A phenylalanine on the target, a MarR family transcriptional regulator from Oscillospiraceae, lay where the first two helices of an 81-residue minibinder came together. The binder's first helix ran along a mostly hydrophobic surface, while its second crossed a mix of greasy, polar and charged side chains.

Target sequence: MNDKTAQRFGEVFRRFFETGYMDDLAELFQGESKVIVYLSTAEGIVYPSDISRDLMISRQRVTSVLSTMEKKGFVSLVRDPEDKRRVQVKLLPKGEKSIEEKQQRLEKYFSVFVDALGEENLKNLLDSSEKAVAALEHTMKGSSQTV

Starting binder: MSRREQLIIAFGIFLALRYLGKIIKRFLAGEELTEEVRRKLREDNRDNELGALWFLLREAKKSGDEDVEEIREKIREVRRR

Here is the predicted structure of the unmutated complex.
Amino acid sequence: MNDKTAQRFGEVFRRFFETGYMDDLAELFQGESKVIVYLSTAEGIVYPSDISRDLMISRQRVTSVLSTMEKKGFVSLVRDPEDKRRVQVKLLPKGEKSIEEKQQRLEKYFSVFVDALGEENLKNLLDSSEKAVAALEHTMKGSSQTV
Amino acid sequence: MSRREQLIIAFGIFLALRYLGKIIKRFLAGEELTEEVRRKLREDNRDNELGALWFLLREAKKSGDEDVEEIREKIREVRRR
């Protein structure tokens, strides 16, 4: 591999991260968005402890995030009639809409990326990446230490 | 390509590049990858993967997709890490 190929690799990564696309996408997996998505899938009563357990977020952080979300009108916190020490967390329409708007925006950005690359090039990218990852996984599993 | 397939690809690319990018950034800054740093990186990656999987579960349930149970199993697997 020559120096121009290595420089090209680094420059492409730098430009990609500078677009901000990765930061915008990460927002869907973190903070308020992660909690909204979890609540939208719930089929029963949700307590802060459920959120902490299922999303692997500290109870202190869950309390902080829920307080902020309540102030924004994304959730309501309703005292449990059976246990006054607990609150039920309910997703409100404004919260659901906020995630749908973020999703629509990011889907548009991704479609630009996919259209520019094309299906064949995307498949080749994925195939090559899987091959590299498999080799690393095999090598790393031979280690006695956690990576 | 379906909406869910696009999301799976985007989330997969995101997770790979985020984790790798954090390691490369620290290496270029001359920072040592201590066990504490590695643990934090693994936790960050797991947390983001979990978030992505819950997002995919939401999409599968909205569309009535039969893959709901497959996604639930992946969530359980990630939580065990």

Each mutant was built from the current lead, the best design up to that point, and compared with it. All structures and outcomes here were computed from models of the interface, not measured.

The first mutation, L20I, changed a helix 1 leucine that had no steady contact with the target. It was predicted to be harmless. Isoleucine found no partner either, which probably explains the indifference, and the starting design remained the current lead.

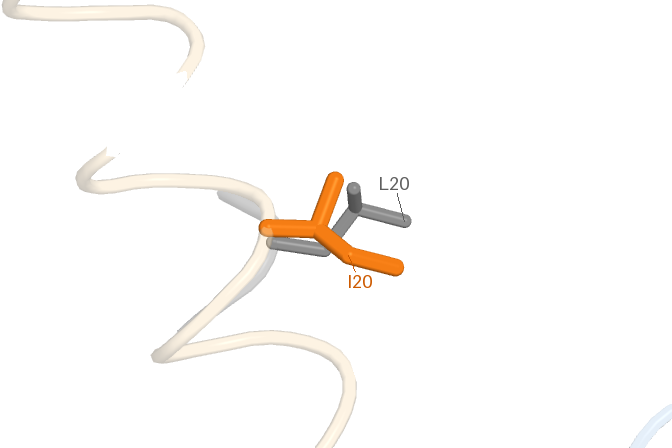
L20I, with the old side chain gray and the new one orange; target residues, blue in other close-ups, are too distant to be drawn. Only one of the repeated predictions is pictured each time, with dashes for its possible hydrogen bonds; only those that persist from model to model count as bonds in the text.

G51A and W54H came together in helix 2, where G51 grazed the target's F29 and K34, and W54 lay against its Y38, T41, D54 and L55. Predicted affinity held steady, and neither was kept. Alanine settled against F29 and K34, while histidine retained only Y38, so a gain may have offset a loss.

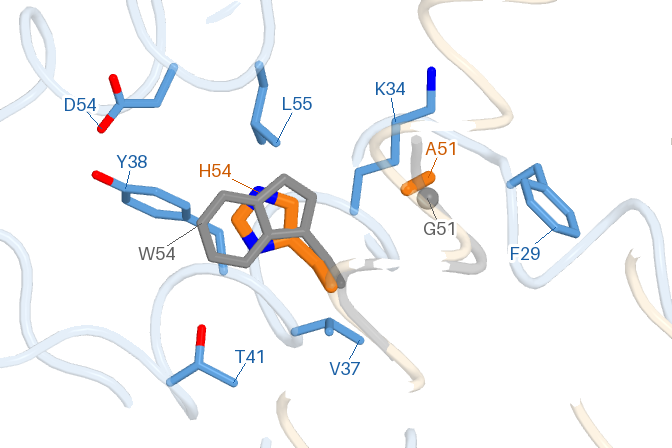
W54H and G51A, with target residues including F29, K34, Y38 and L55.

In helix 1, A10L and F11I replaced an alanine touching the target's F110 and a phenylalanine touching its L25 and F29. The pair was predicted to boost binding and became the current lead. L10 reached target residues Y21, L25, L106 and F110, whereas I11 kept just F29. Leucine plausibly filled hydrophobic space that alanine had left empty, though neither mutation was tried alone.

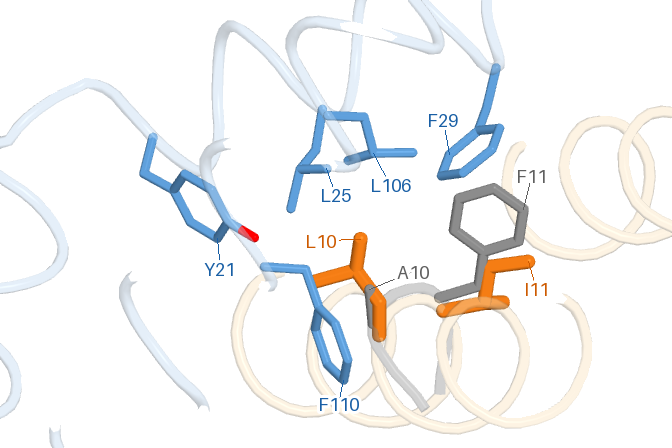
A10L and F11I among target residues Y21, L25, F29, L106 and F110.

W54Y swapped out a tryptophan that now rested on the target's Y38 and L55. Predicted affinity increased, and the mutation was carried forward. Tyrosine kept the same partners, and the binder's R79 gained a hydrogen bond to the backbone of target D54. The smaller ring may have let its neighbors sit more comfortably.

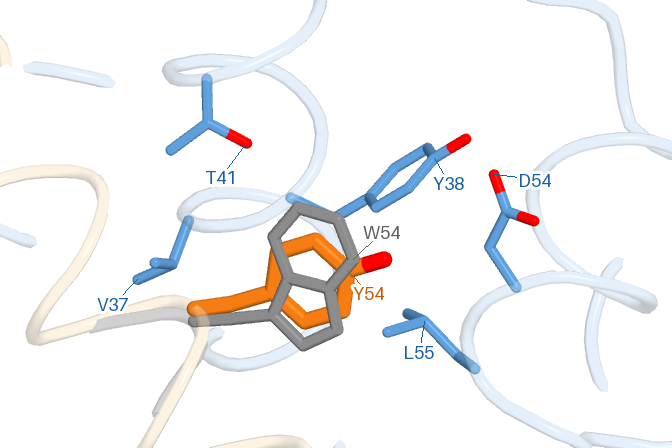
W54Y beside target residues V37, Y38, T41, D54 and L55.

The next mutant combined I9L, at a contact with target F110, and A52S, at a contact with target F29. Predicted binding was about the same, so the current lead stood. L9 added the target's L122 and L126, and S52 stayed on F29, but the wider contact brought no evident benefit.

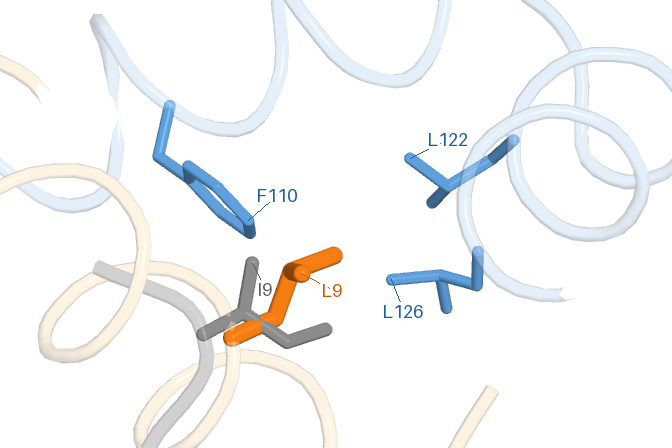
I9L with target residues F110, L122 and L126.

R46I replaced a helix 2 arginine that leaned on the target's M56. This was predicted to be harmful. Isoleucine hardly reached M56, and the binder's D47 traded its backbone hydrogen bond to target K34 for a salt bridge. A short, branched side chain probably could not cover the distance that arginine had.

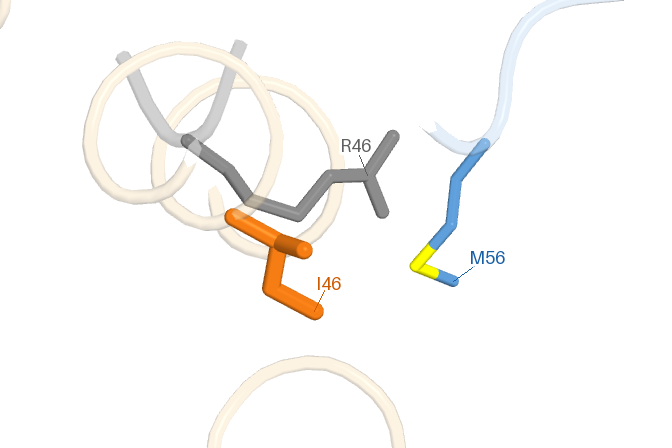
R46I next to target residue M56.

A52Y and F55Y put tyrosines into helix 2, where A52 touched target F29 and F55 nestled among the target's L28, F29, V37, I99 and Q103. Predicted affinity decreased. Y52 kept F29, and Y55 hydrogen bonded to Q103 but lost I99. In helix 1, the binder's R3 lost its salt bridge to target E107, suggesting that the added bulk shifted the binder.

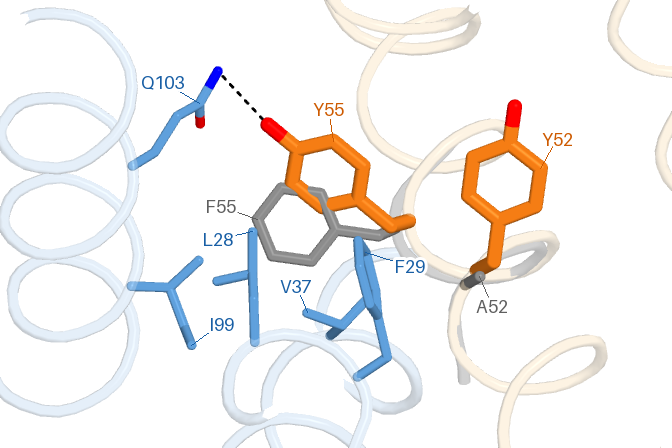
F55Y and A52Y among target residues L28, F29, V37, I99 and Q103.

L57D and E59N altered a leucine resting on target T41 and a glutamate hydrogen bonded to target Q103. Together they were predicted to diminish binding. N59 preserved the hydrogen bond, but D57 only brushed T41. Exchanging a nonpolar contact for a short, charged group was a possible cause.

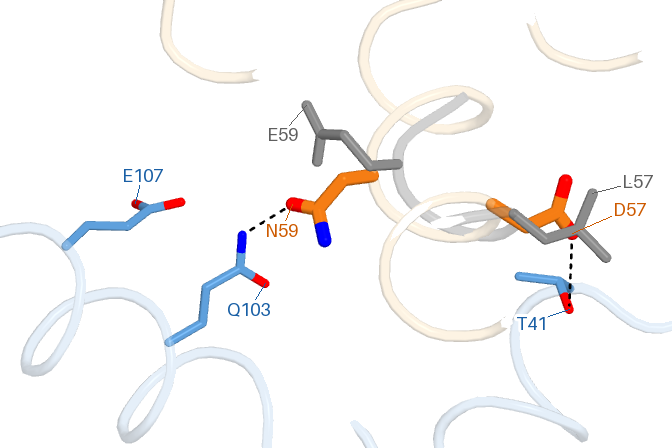
E59N and L57D near target residues T41, Q103 and E107.

G51I was paired with R58M. The glycine skimmed the target's F29 and K34, while the arginine touched its V37 and I99, formed salt bridges with E96 and E100, and hydrogen bonded to Q103. Predicted affinity fell sharply. I51 pressed against F29 and K34, and M58 touched target V37 and S40 but made none of arginine's polar links. The binder's D47 and N48 also lost hydrogen bonds, so both lost charge and crowding may have mattered.

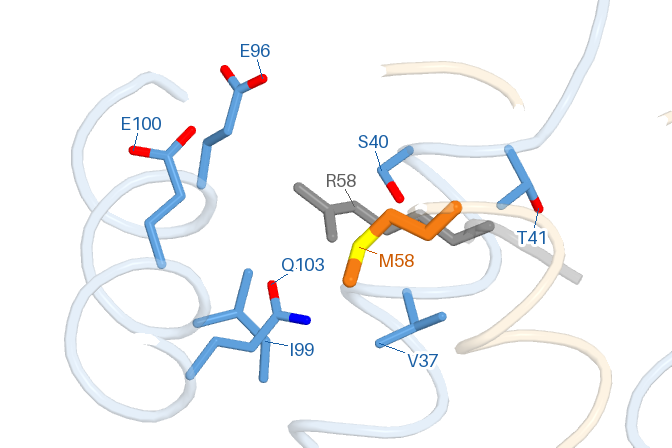
R58M with target residues including V37, S40, E96, E100 and Q103.

N48L changed a helix 2 asparagine that touched and hydrogen bonded to the target's Q30. The mutation was predicted to be helpful and joined the current lead. Leucine gave up the hydrogen bond but lay across target A26, F29 and Q30. Covering this largely nonpolar patch was apparently worth more than the polar link.

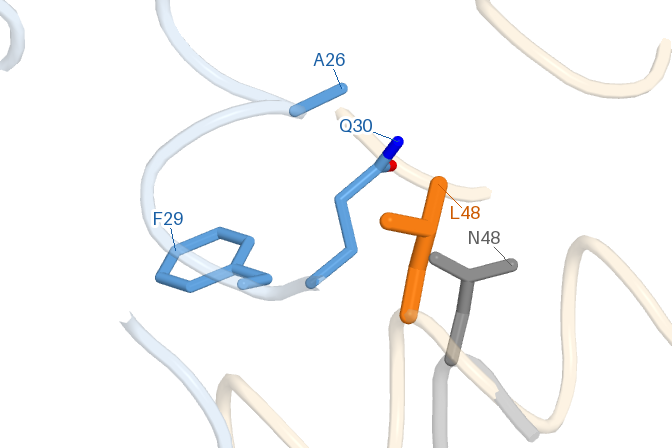
N48L against target residues A26, F29 and Q30.

K25M replaced a helix 1 lysine with no lasting target contact. It was predicted to diminish binding. Methionine made no lasting contact either, and the small rearrangements elsewhere did not clearly explain the result.

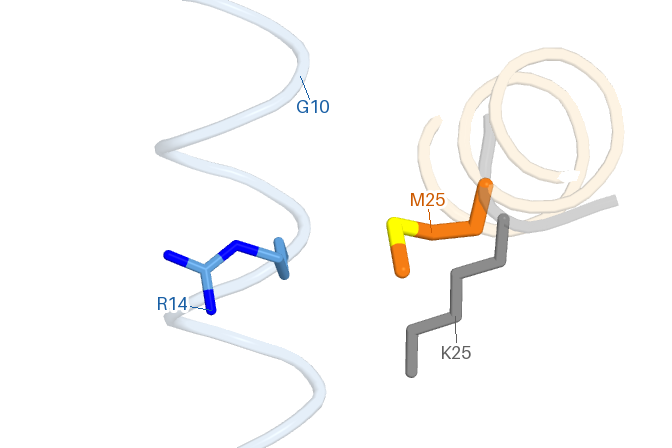
K25M near target residues G10 and R14, with the old binder laid onto the new pose.

L20I was then tried on the current lead, where L20 still had no steady partner. Once again it was predicted to be harmless, and it was not kept. This time isoleucine met the target's A132, V133 and L136, a reminder that new contacts need not improve a design.

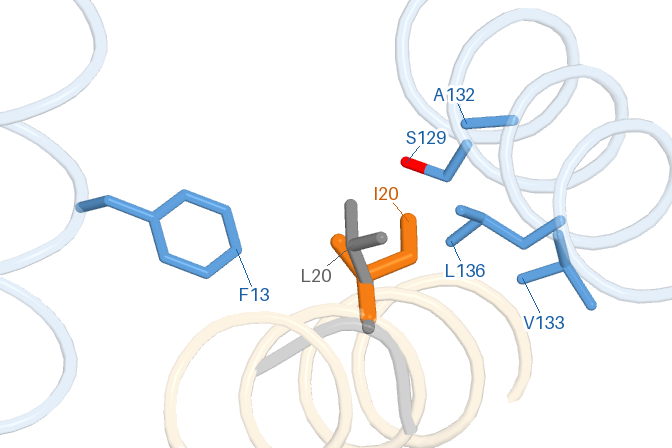
L20I near target residues including A132, V133 and L136, with the old binder laid onto the new pose.

Y54W restored tryptophan where tyrosine lay against the target's Y38, T41 and L55. Predicted affinity decreased. Tryptophan touched the same residues, but the binder's F55 lost target L28 and its L57 lost target T41. Tyrosine had now been favored in both directions, perhaps because the larger ring unsettled nearby packing.

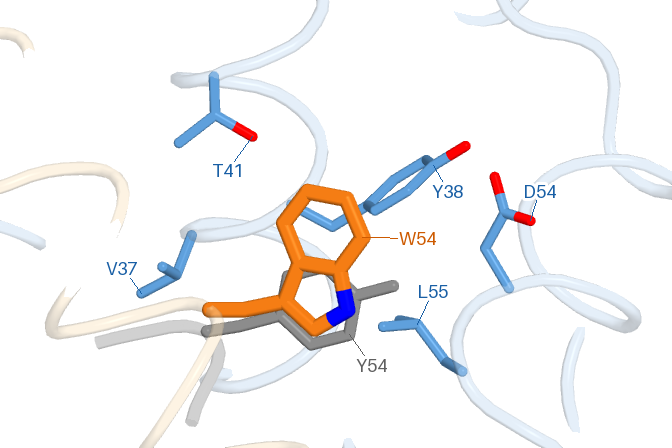
Y54W beside target residues V37, Y38, T41, D54 and L55.

L50W and R58K changed a leucine lying on the target's K34, L55 and M56 and an arginine that now engaged its S40, E96 and I99. This mutant was predicted to be very harmful. W50 exchanged K34 for target D54, and the binder's R46 lost M56. K58 kept the E96 salt bridge but not the hydrogen bond to S40. Tryptophan's bulk, lysine's more limited hydrogen bonding, or both could have been responsible.

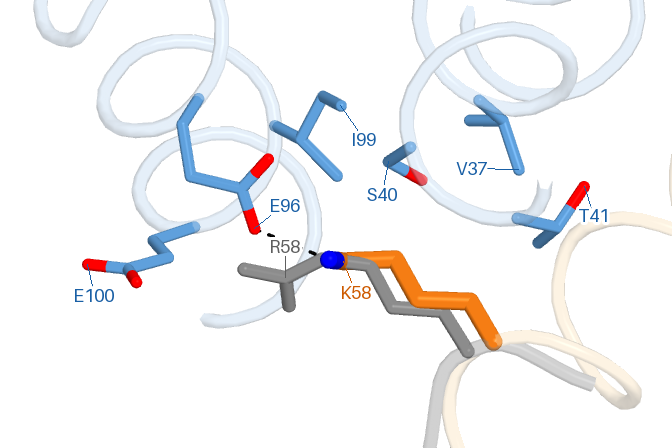
R58K with target residues including S40, T41, E96 and I99.

Near the start of helix 1, R3H and Q6L replaced an arginine salt bridged to target E107 and a glutamine that just reached target L122. The pair was predicted to diminish binding greatly. H3 had no steady contact, and although L6 found target F110, the binder's L7 and I11 lost it. The missing salt bridge and the reshuffled packing were both plausible causes.

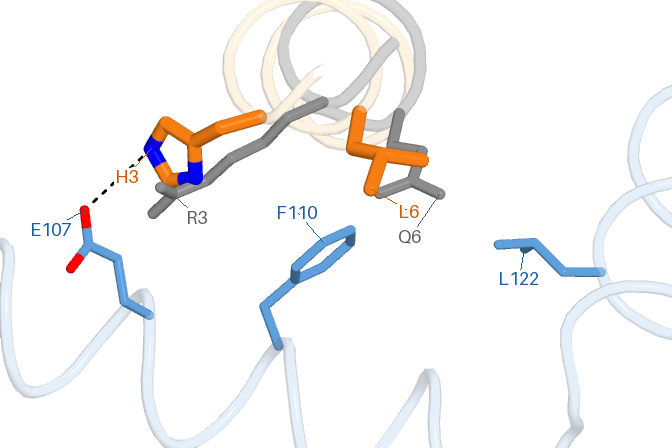
Q6L and R3H with target residues E107, F110 and L122.

F14E put a glutamate in helix 1 where phenylalanine sat among the target's M22, L25, A26 and F29. Predicted affinity dropped steeply. E14 kept only M22 and L25, and a new salt bridge from binder R18 to target D23 did not compensate. A charge in this greasy pocket probably paid to shed water while filling less space than the ring.

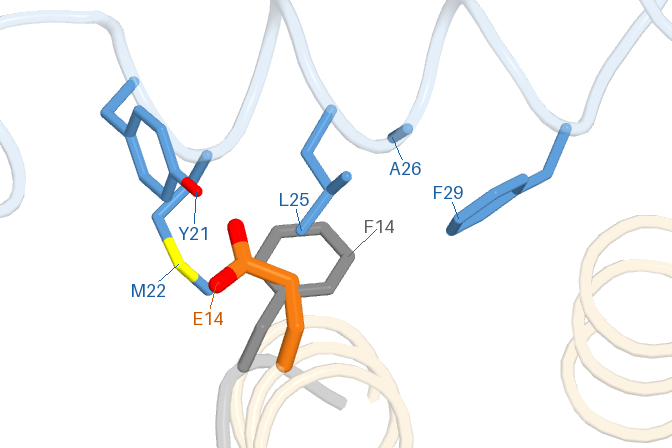
F14E among target residues Y21, M22, L25, A26 and F29.

L48N and G51V altered the leucine covering target A26, F29 and Q30 and the glycine lying close to target F29 and K34. A large decrease in predicted affinity followed. N48 scarcely met F29, V51 pressed on F29 and K34, and helix 1 lost contacts with the target's F110 and F113. Undoing N48L likely explained part of the drop, and valine may have wedged the surfaces apart.

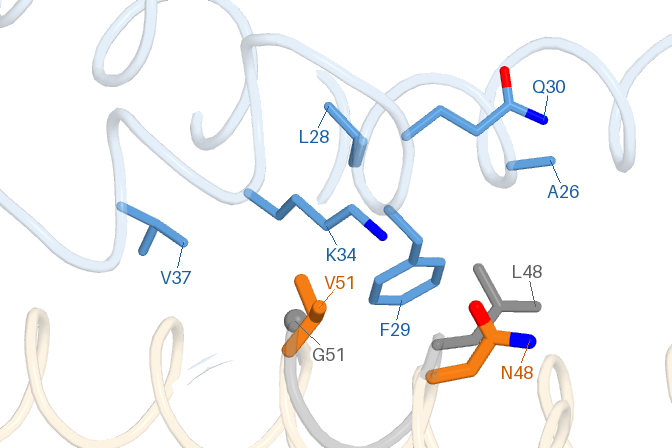
G51V and L48N with target residues including A26, F29, Q30 and K34.

The best design overall carried A10L, F11I, N48L and W54Y. It was predicted to bind far better than the starting design, with a confidently modelled interface.

Final binder: MSRREQLIILIGIFLALRYLGKIIKRFLAGEELTEEVRRKLREDNRDLELGALYFLLREAKKSGDEDVEEIREKIREVRRR

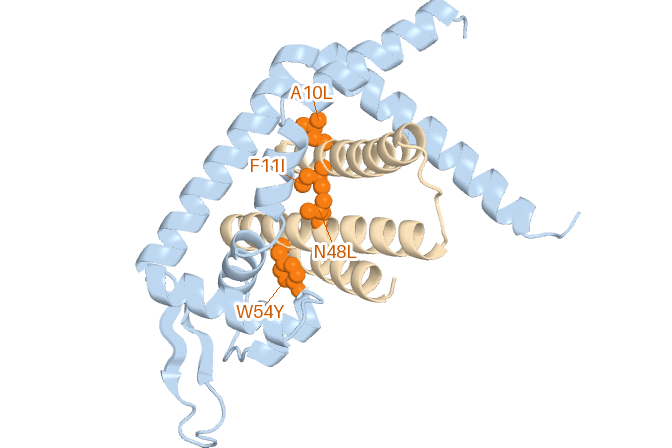
The final complex, with the target pale blue, the binder pale orange and the side chains that differ from the start as orange spheres.

For this target, the predictions favored a hydrophobic center built around its F29 and F110. On the binder, that meant phenylalanine at 14, leucine at 48, and leucine at 10 together with isoleucine at 11. F55 sat in the pocket by the target's L28 and V37, and tyrosine was preferred to tryptophan at binder position 54. Around that center, the predictions favored arginines: R46 reaching target M56 and, on the evidence of paired mutations only, R3 and R58 meeting target E107 and E96.

The predictions argued against a charge at binder position 14 and a short, branched side chain at 46. Less certainly, since these mutations came in pairs, they disfavored aspartate at 57, tryptophan at 50, tyrosines at 52 and 55, and branched side chains at 51. Where helix 2 passed over the target's F29, at positions 51 and 52, only mutants with small residues held their predicted affinity.